Nanobody variants against a Paenibacillus PH domain-containing protein

The target was a Pleckstrin Homology (PH) domain-containing protein from Paenibacillus.

Target sequence: MDHIAVLPYYRIQREVTGLAQEIEMNARTMTLYSDRIVTKYREFLITEVFDMSFRRMGDEGGFFYLHTSTGVFPYMVEIDPEPFIRIFQQVSIARLK

Starting nanobody, numbered sequentially along the chain: EVQLVESGGRLVRTGGSLRLSCAASGYISEGDVIGWFRQAPGKEREVVAAIHVGVDISWYADSVKGRFTISRDNAKNTVYLQMNSLKPEDTAVYYCARANPGSEDTTRPEFYDYWGQGTQVTVSS

Modelled complex:
């Protein structure tokens, strides 16, 4: 199935070994399909995602949030997610019954 | 390094109210998530509520929605869980925990990197 839109995001992992911390940045992709949103660790049905919000931090990136029936899921993004949000809104409207 | 200390757990009667506190001794940044979890005997640790610090967005499990309220006091570096209309099934050890910014699944314990030692809540019938 072809995707409709993608949003790059990343995850910071901290590893503690004795007195040291190791920080690792892992690039990930959020992919929008007509019926679902797919991330590294979860799939969301479009019907379970009620809203998307964004808090800008610095120049373009910030904290992106999926508001769903099972929780609010935070993602760190480096680019402005507004184009992705607009496409999601269009897909959501198209699925209304 | 962040250290979390829960307090306020005690025995209460069905229908009662209780307020739990989670005091943090380190820096809690914008984008952090503070979650309350609970674990009843013989059950897995489950998420109860979470608050996204920088945006004050809160979320609640269906089993506690309308009865529990999560809030924070940045001046005291403390997160609270107000528990009303308590039921025997709310009996558990309650833990607060912190997830780093970008911890994408805040409903699962494995995405939280700092935990308190827990506070016991017992609801008698």
């Amino acid at each position: 199935m072809d995707h409709i839109a993608v949003l790059p995001y990343y995850r910071i992992q901290r590893e503690v070994t004795g007195l040291a911390q190791e920080i690792e940045m892992n690039a990930r992709t959020m992919t929008l399909y007509s019926d679902r949103i797919v991330t590294k660790y979860r799939e969301f049905l479009i019907t379970e995602v009620f809203d998307m919000s964004f808090r800008r931090m610095g120049d373009e990136g910030g904290f992106f949030y999926l508001h769903t029936s099972t929780g609010v899921f935070p993602y760190m993004v480096e680019i402005d997610p507004e184009p992705f949000i607009r496409i999601f809104q269009q897909v959501s409207i198209a699925r209304l019954k | 390094e962040v250290q979390l200390v829960e307090s306020g757990g005690r025995l209460v009667r069905t229908g009662g109210s209780l307020r739990l506190s989670c005091a943090a001794s380190g820096y809690i940044s914008e984008g952090d998530v503070i979650g309350w979890f609970r674990q009843a005997p013989g059950k897995e640790r489950e998420v109860v509520a979470a608050i996204h610090v920088g945006v004050d967005i809160s979320w609640y499990a269906d089993s506690v929605k309308g009865r529990f309220t999560i809030s924070r006091d940045n001046a005291k570096n403390t997160v609270y869980l107000q528990m009303n209309s308590l039921k025997p099934e709310d009996t558990a050890v309650y833990y607060c925990a912190r997830a780093n910014p970008g911890s994408e699944d805040t409903t699962r314990p494995e995405f939280y990197d700092y935990w308190g030692q827990g506070t016991q809540v017992t609801v008698s019938s």

All structures and effects on binding were computational calls drawn from a predicted interface, and none was measured.

The first candidate, E30G+H52P+T106V, altered all three binding loops. In CDR1, Glu30 had formed a salt bridge with target Arg55 and touched Met57. His52 in CDR2 had rested on target Tyr65, Val72 and Pro74, and Thr106 in CDR3 on Pro74, both hydrogen bonding to the Val72 backbone. The variant's predicted grip was far looser than the starting design's. It had no reliable pose, and although lost polar bonds were a plausible cause, no single mutation could be blamed.

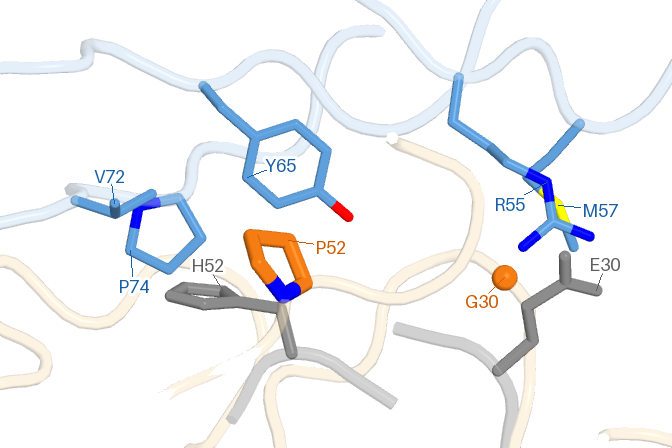
H52P and E30G, with old side chains in gray, new ones in orange, and target Arg55, Met57, Tyr65, Val72 and Pro74 in blue. Throughout, dashed lines are the polar contacts of just the one model drawn; a bond that most other predictions lack is treated as absent in the text.

The starting design remained the parent sequence for V55I, which enlarged a CDR2 valine lying against target Arg55 and Tyr65. After this mutation, the binder was predicted to bind more loosely. The isoleucine's contacts were uncertain, but the site may have had little room for an extra carbon.

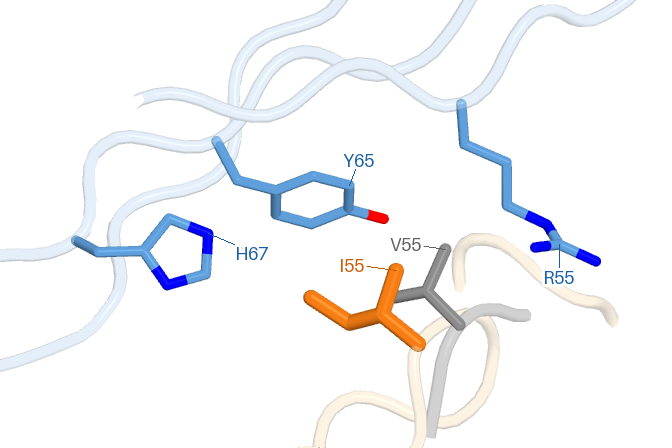
V55I beside target Arg55, Tyr65 and His67.

P101M replaced a CDR3 proline that sat against target Phe63 and Met76. With methionine, computed binding came out weaker than for the parent sequence. No dependable pose emerged. Methionine is also nonpolar, so the loss may have come from giving up proline's compact ring and its restraint on the backbone.

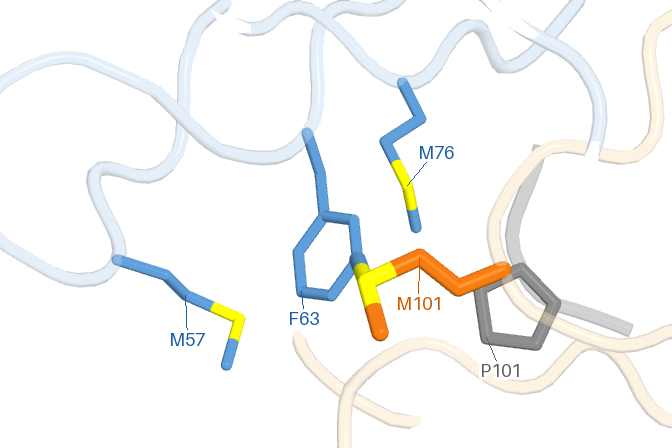
P101M near target Met57, Phe63 and Met76.

W59K put lysine in place of the CDR2 tryptophan that covered target Thr70, Gly71 and Val72. Predicted binding was severely impaired, and the complex could not be modelled with confidence. A flexible, charged chain was probably a poor substitute for a flat ring over the exposed backbone around a glycine.

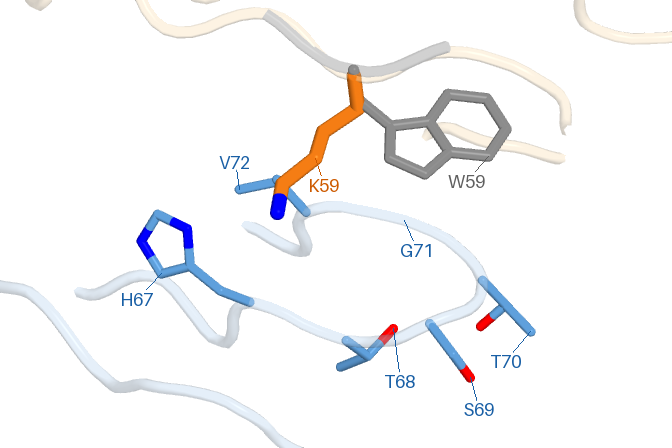
W59K laid onto the parent's pose, along target His67 through Val72.

D56G+P101L+T106S changed CDR2 Asp56, which had no steady target partner, together with Pro101, on target Phe63 and Met76, and Thr106, on target Val72 and Pro74. This candidate's modelled grip was much looser than before. Its placement was unresolved. Adding a glycine and removing a proline could have made two loops more mobile, though the three effects were not separable.

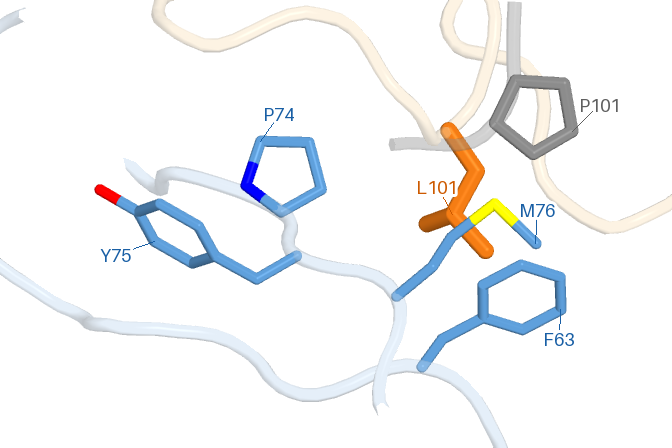
P101L laid onto the parent's pose, with target Phe63, Pro74, Tyr75 and Met76.

R98D reversed the charge of a CDR3 arginine that stood close to target Arg14. After R98D, the binder was expected to bind far more tightly, and this candidate became the parent sequence. Asp98 made no lasting target contact, while binder Glu104 gained a hydrogen bond between its backbone and that of target Pro74. The likely benefit was relief of repulsion between two positive charges, which may have let CDR3 settle against the target.

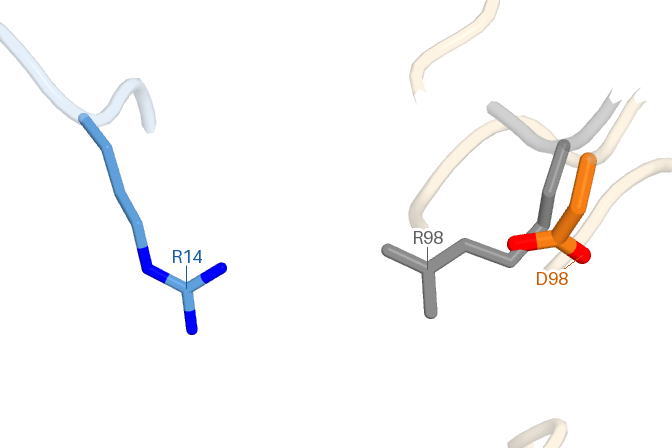
R98D next to target Arg14.

F111P removed a CDR3 phenyl ring that leaned on target Arg11 and Tyr41. With proline there, predicted binding came out far weaker than for the new parent sequence. Pro111 only grazed Arg11 and no longer reached Tyr41, suggesting that the aromatic ring had supplied important packing.

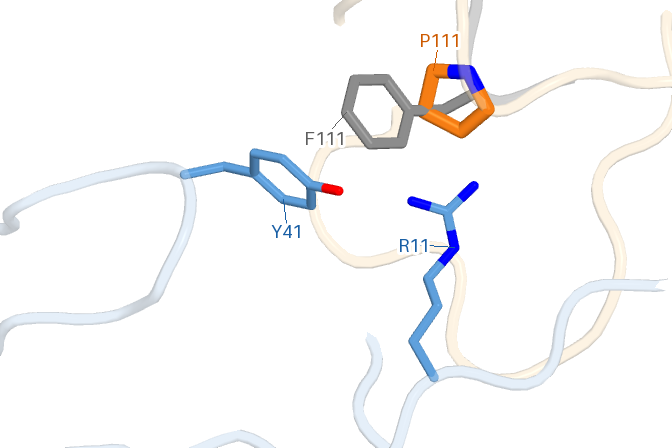
F111P facing target Arg11 and Tyr41.

P101N+S103D+Y114W lay entirely in CDR3. In the parent, Pro101 rested on target Phe63, Ser103 brushed target Arg11 and Pro74, and Tyr114 lightly met target Arg14. Computed binding was greatly impaired. No trustworthy pose was available to divide the blame, although the result fitted the earlier losses on replacing Pro101.

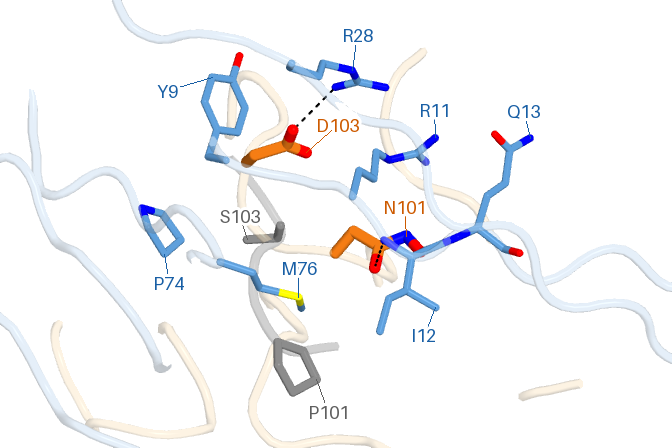
S103D and P101N among target residues including Arg11, Ile12, Pro74 and Met76.

V55Y placed an aromatic side chain where the binder's valine met target Arg55 and Tyr65. The variant's predicted hold on the target was far looser than before. Its contacts could not be assigned, but a plain loss with isoleucine and a large one with tyrosine pointed to limited space.

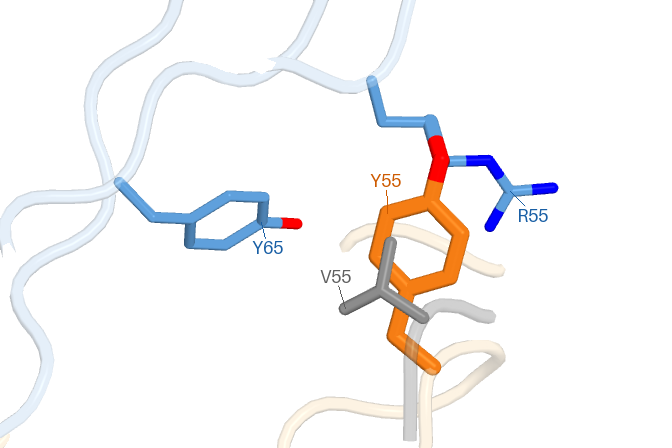
V55Y beside target Arg55 and Tyr65.

E30V+G102E+F111Q changed the binder's Glu30, next to target Arg55 and Met57, and Phe111, next to target Arg11 and Tyr41. It also gave a side chain to CDR3 Gly102, which skimmed target Arg11, Pro74, Tyr75 and Met76. After these mutations, the binder was predicted to bind much more loosely, with no settled pose. The lost salt bridge, the lost ring or crowding at position 102 could each have contributed.

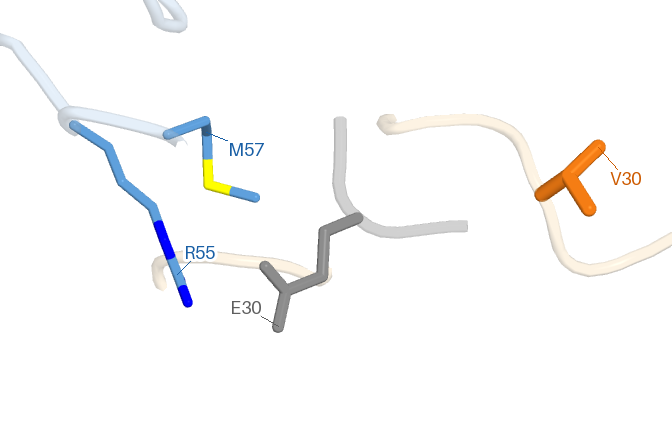
E30V laid onto the parent's pose, near target Arg55 and Met57.

F111W enlarged the binder's aromatic ring against target Arg11 and Tyr41. With tryptophan, modelled binding came out far weaker than for the parent sequence. The new ring could not be placed reliably. Aromatic character alone seemed insufficient, perhaps because the site fitted only a single ring.

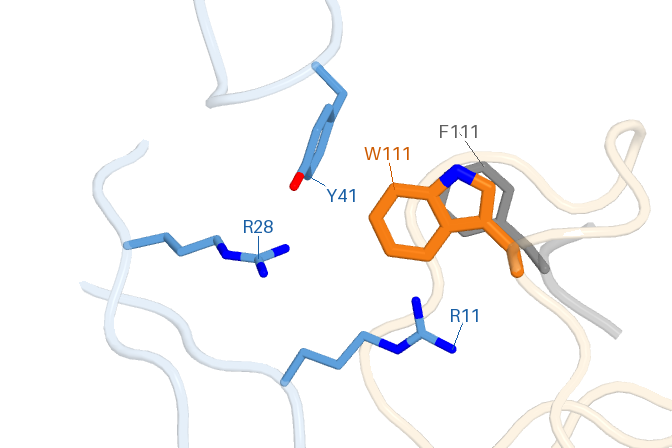
F111W with target Arg11, Arg28 and Tyr41.

W59Y set a smaller aromatic residue where the binder's tryptophan spanned target Thr70, Gly71 and Val72. Predicted binding was impaired. Tyr59 still touched Thr70 and Gly71 and added a hydrogen bond to the Thr70 backbone, but it lost Val72, and binder His52 lost its bond to the Val72 backbone. The new bond apparently did not repay the reduced coverage.

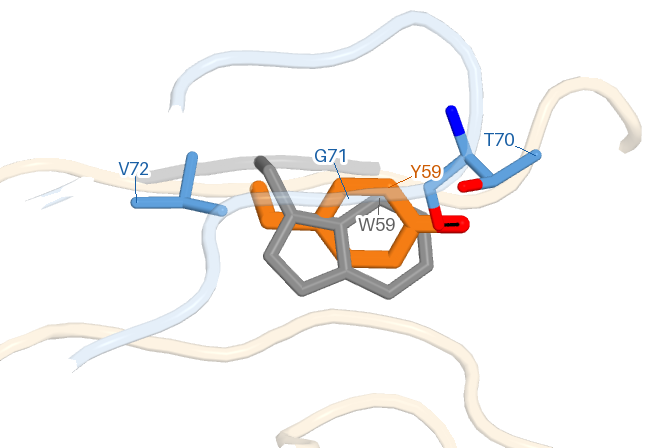
W59Y over target Thr70, Gly71 and Val72.

F111R swapped the binder's phenylalanine beside target Arg11 and Tyr41 for arginine. The variant's computed grip was much looser than before, and its pose was uncertain. Repulsion from Arg11 was possible, but the loss of a well-fitting phenyl ring better accounted for all the results at this position.

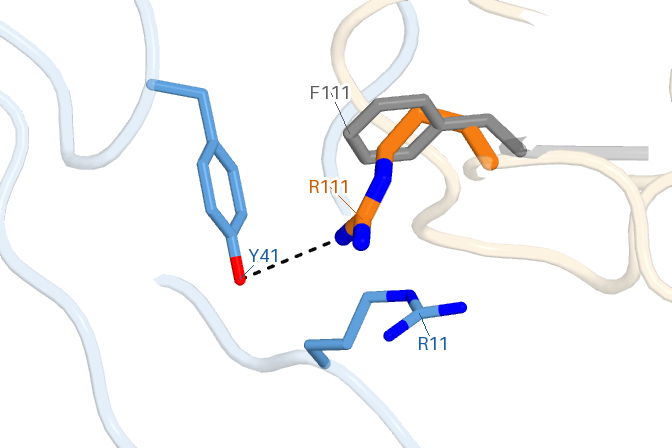
F111R near target Arg11 and Tyr41.

N100P replaced a CDR3 asparagine that by then made only glancing contact with target Arg14. After N100P, the binder was expected to bind more tightly, and the mutation joined R98D in the parent sequence. Pro100 nestled against target Ile12 and Arg14. Binder Asp32 and Asp98 both gained salt bridges to Arg14, and Asp98 added a backbone hydrogen bond to it, while binder Glu104 lost a salt bridge with target Arg28. Consecutive prolines may have held the loop in a shape that brought the aspartates to the arginine.

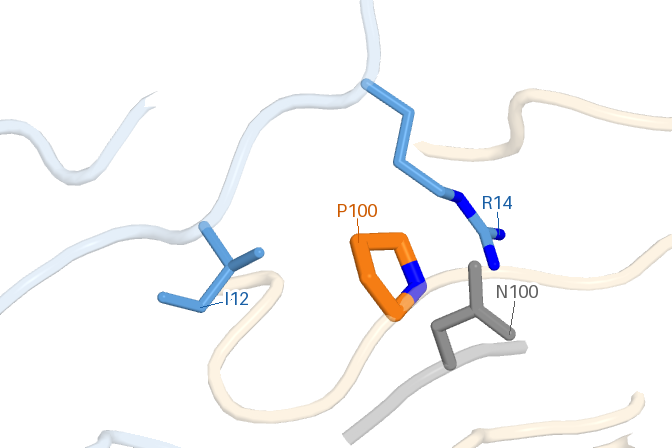
N100P beside target Ile12 and Arg14.

S103Y enlarged a CDR3 serine that lightly touched target Arg11, Ile12 and Pro74. With tyrosine, predicted binding came out far weaker than for the updated parent sequence. No convincing pose was found, and the ring may have been too bulky where the loop ran close to the target.

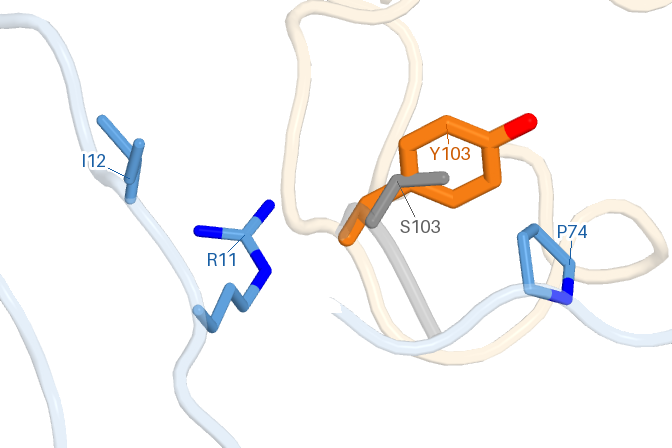
S103Y among target Arg11, Ile12 and Pro74.

P101L, this time alone, replaced the binder's proline on target Phe63. Modelled binding was strongly impaired. Leu101 reached target Ile12 and Met76 as well as Phe63, so the contacts did not explain the result. As with methionine, the likely cost was the loss of proline's control over loop shape.

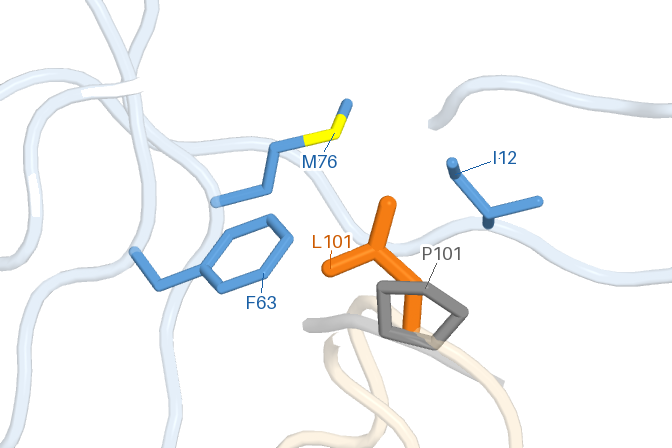
P101L with target Ile12, Phe63 and Met76.

I34D+V55I+P100N changed CDR1 Ile34, which had no regular target contact, along with Val55, on target Arg55 and Tyr65, and Pro100, on target Ile12 and Arg14. The candidate's predicted grip was far looser than before. Asp34 found no steady partner, Ile55 kept the valine's neighbors, and Asn100 only brushed Ile12. Binder Asp32 lost its salt bridge to Arg14, and binder Ile57 and Trp59 lost packing with target Tyr65 and Thr70, respectively. Earlier candidates had disfavored both Ile55 and Asn100, so the share due to I34D was unknown.

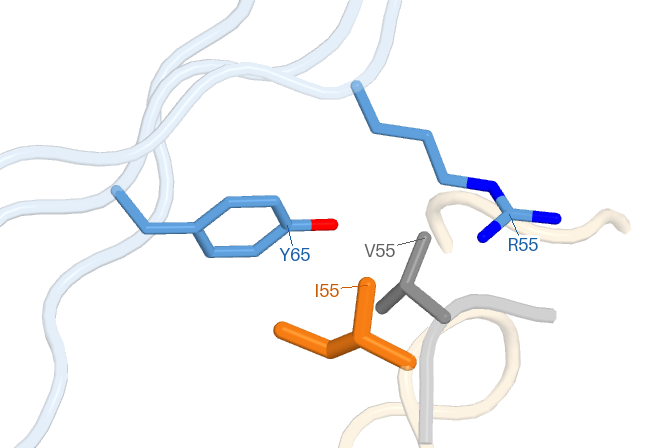
V55I against target Arg55 and Tyr65.

E30R+H52F+S58T reversed the charge of binder Glu30, which paired with target Arg55 and touched Met57. In CDR2 it replaced His52, on target Tyr65, Val72 and Pro74, and Ser58, which had no steady contact. With these mutations, computed binding came out stronger than for the parent sequence, and all three were carried forward. Phe52 kept the histidine's partners, Arg30 only skimmed target Arg55, Arg56, Met57 and Phe63, and Thr58 engaged nothing consistently. Binder Val55 moved from target Tyr65 to Phe63 and gained a backbone hydrogen bond to Arg55, which binder Ile57 now touched too. Hydrogen bonds from the binder's Gly54 backbone to target Arg55 and from its Thr107 to target Arg42 disappeared. Phenylalanine may have suited its largely nonpolar patch better than histidine, but no candidate isolated that effect.

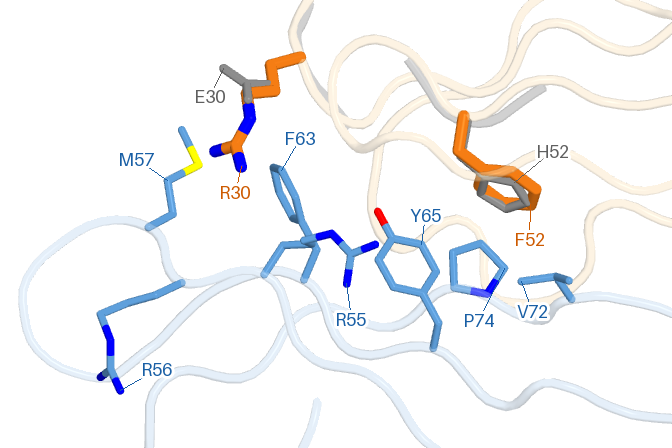
H52F and E30R with target residues including Arg55, Met57, Tyr65, Val72 and Pro74.

W59L put a branched aliphatic side chain where the binder's tryptophan covered target Thr70, Gly71 and Val72. After W59L, the binder was predicted to bind more loosely, and the parent sequence was kept. Leu59 touched only Val72, suggesting that this site needed breadth as well as hydrophobicity.

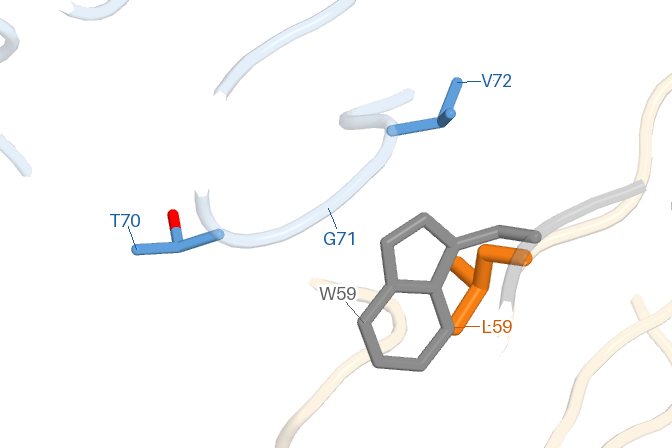
W59L over target Thr70, Gly71 and Val72.

The best design overall carried E30R+H52F+S58T+R98D+N100P. Its interface was modelled with confidence, and its predicted binding was far stronger than that of the starting nanobody.

Final sequence: EVQLVESGGRLVRTGGSLRLSCAASGYISRGDVIGWFRQAPGKEREVVAAIFVGVDITWYADSVKGRFTISRDNAKNTVYLQMNSLKPEDTAVYYCADAPPGSEDTTRPEFYDYWGQGTQVTVSS

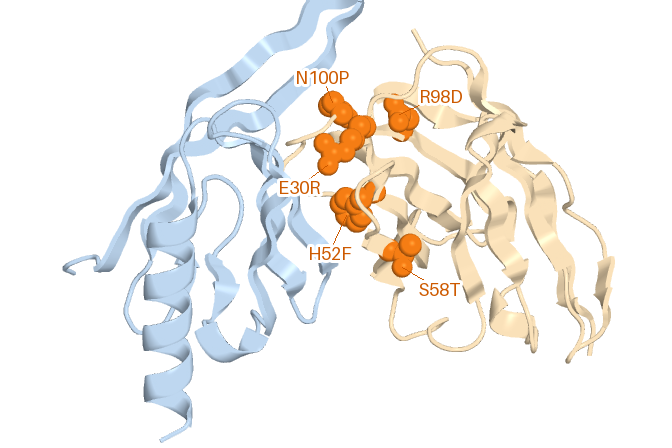
The whole final complex, with the target in pale blue, the binder in pale orange and side chains that differ from the start as orange spheres.

The predictions favored a binder that met target Arg14 with acidic side chains. Replacing the arginine at binder position 98 gave the only large gain, and in the final model binder Asp32, Asp98 and Asp113 all formed salt bridges with Arg14. They also favored prolines at binder positions 100 and 101, against target Ile12, Arg14, Phe63 and Met76, followed by small residues at 102 and 103. This stretch of CDR3 lay close enough for Gly102, Glu104 and Thr106 to hydrogen bond to the backbone of target Ile12, Pro74 and Val72, respectively, with Glu104 again paired with target Arg28.

Elsewhere, the predictions favored nonpolar binder side chains of closely matched size: a broad tryptophan at 59 across target Thr70 to Val72, a compact valine at 55 beside target Arg55, and phenylalanine at 111 against target Arg11 and Tyr41. Binder Phe52 and Ile57 covered target Tyr65 and Val72, although Phe52 was supported only as part of a triple mutation. The changes they disfavored were a positive charge near target Arg14, extra bulk at binder positions 55 or 103, a smaller side chain at 59, and every tested replacement of Pro101 or Phe111, even one that added contacts.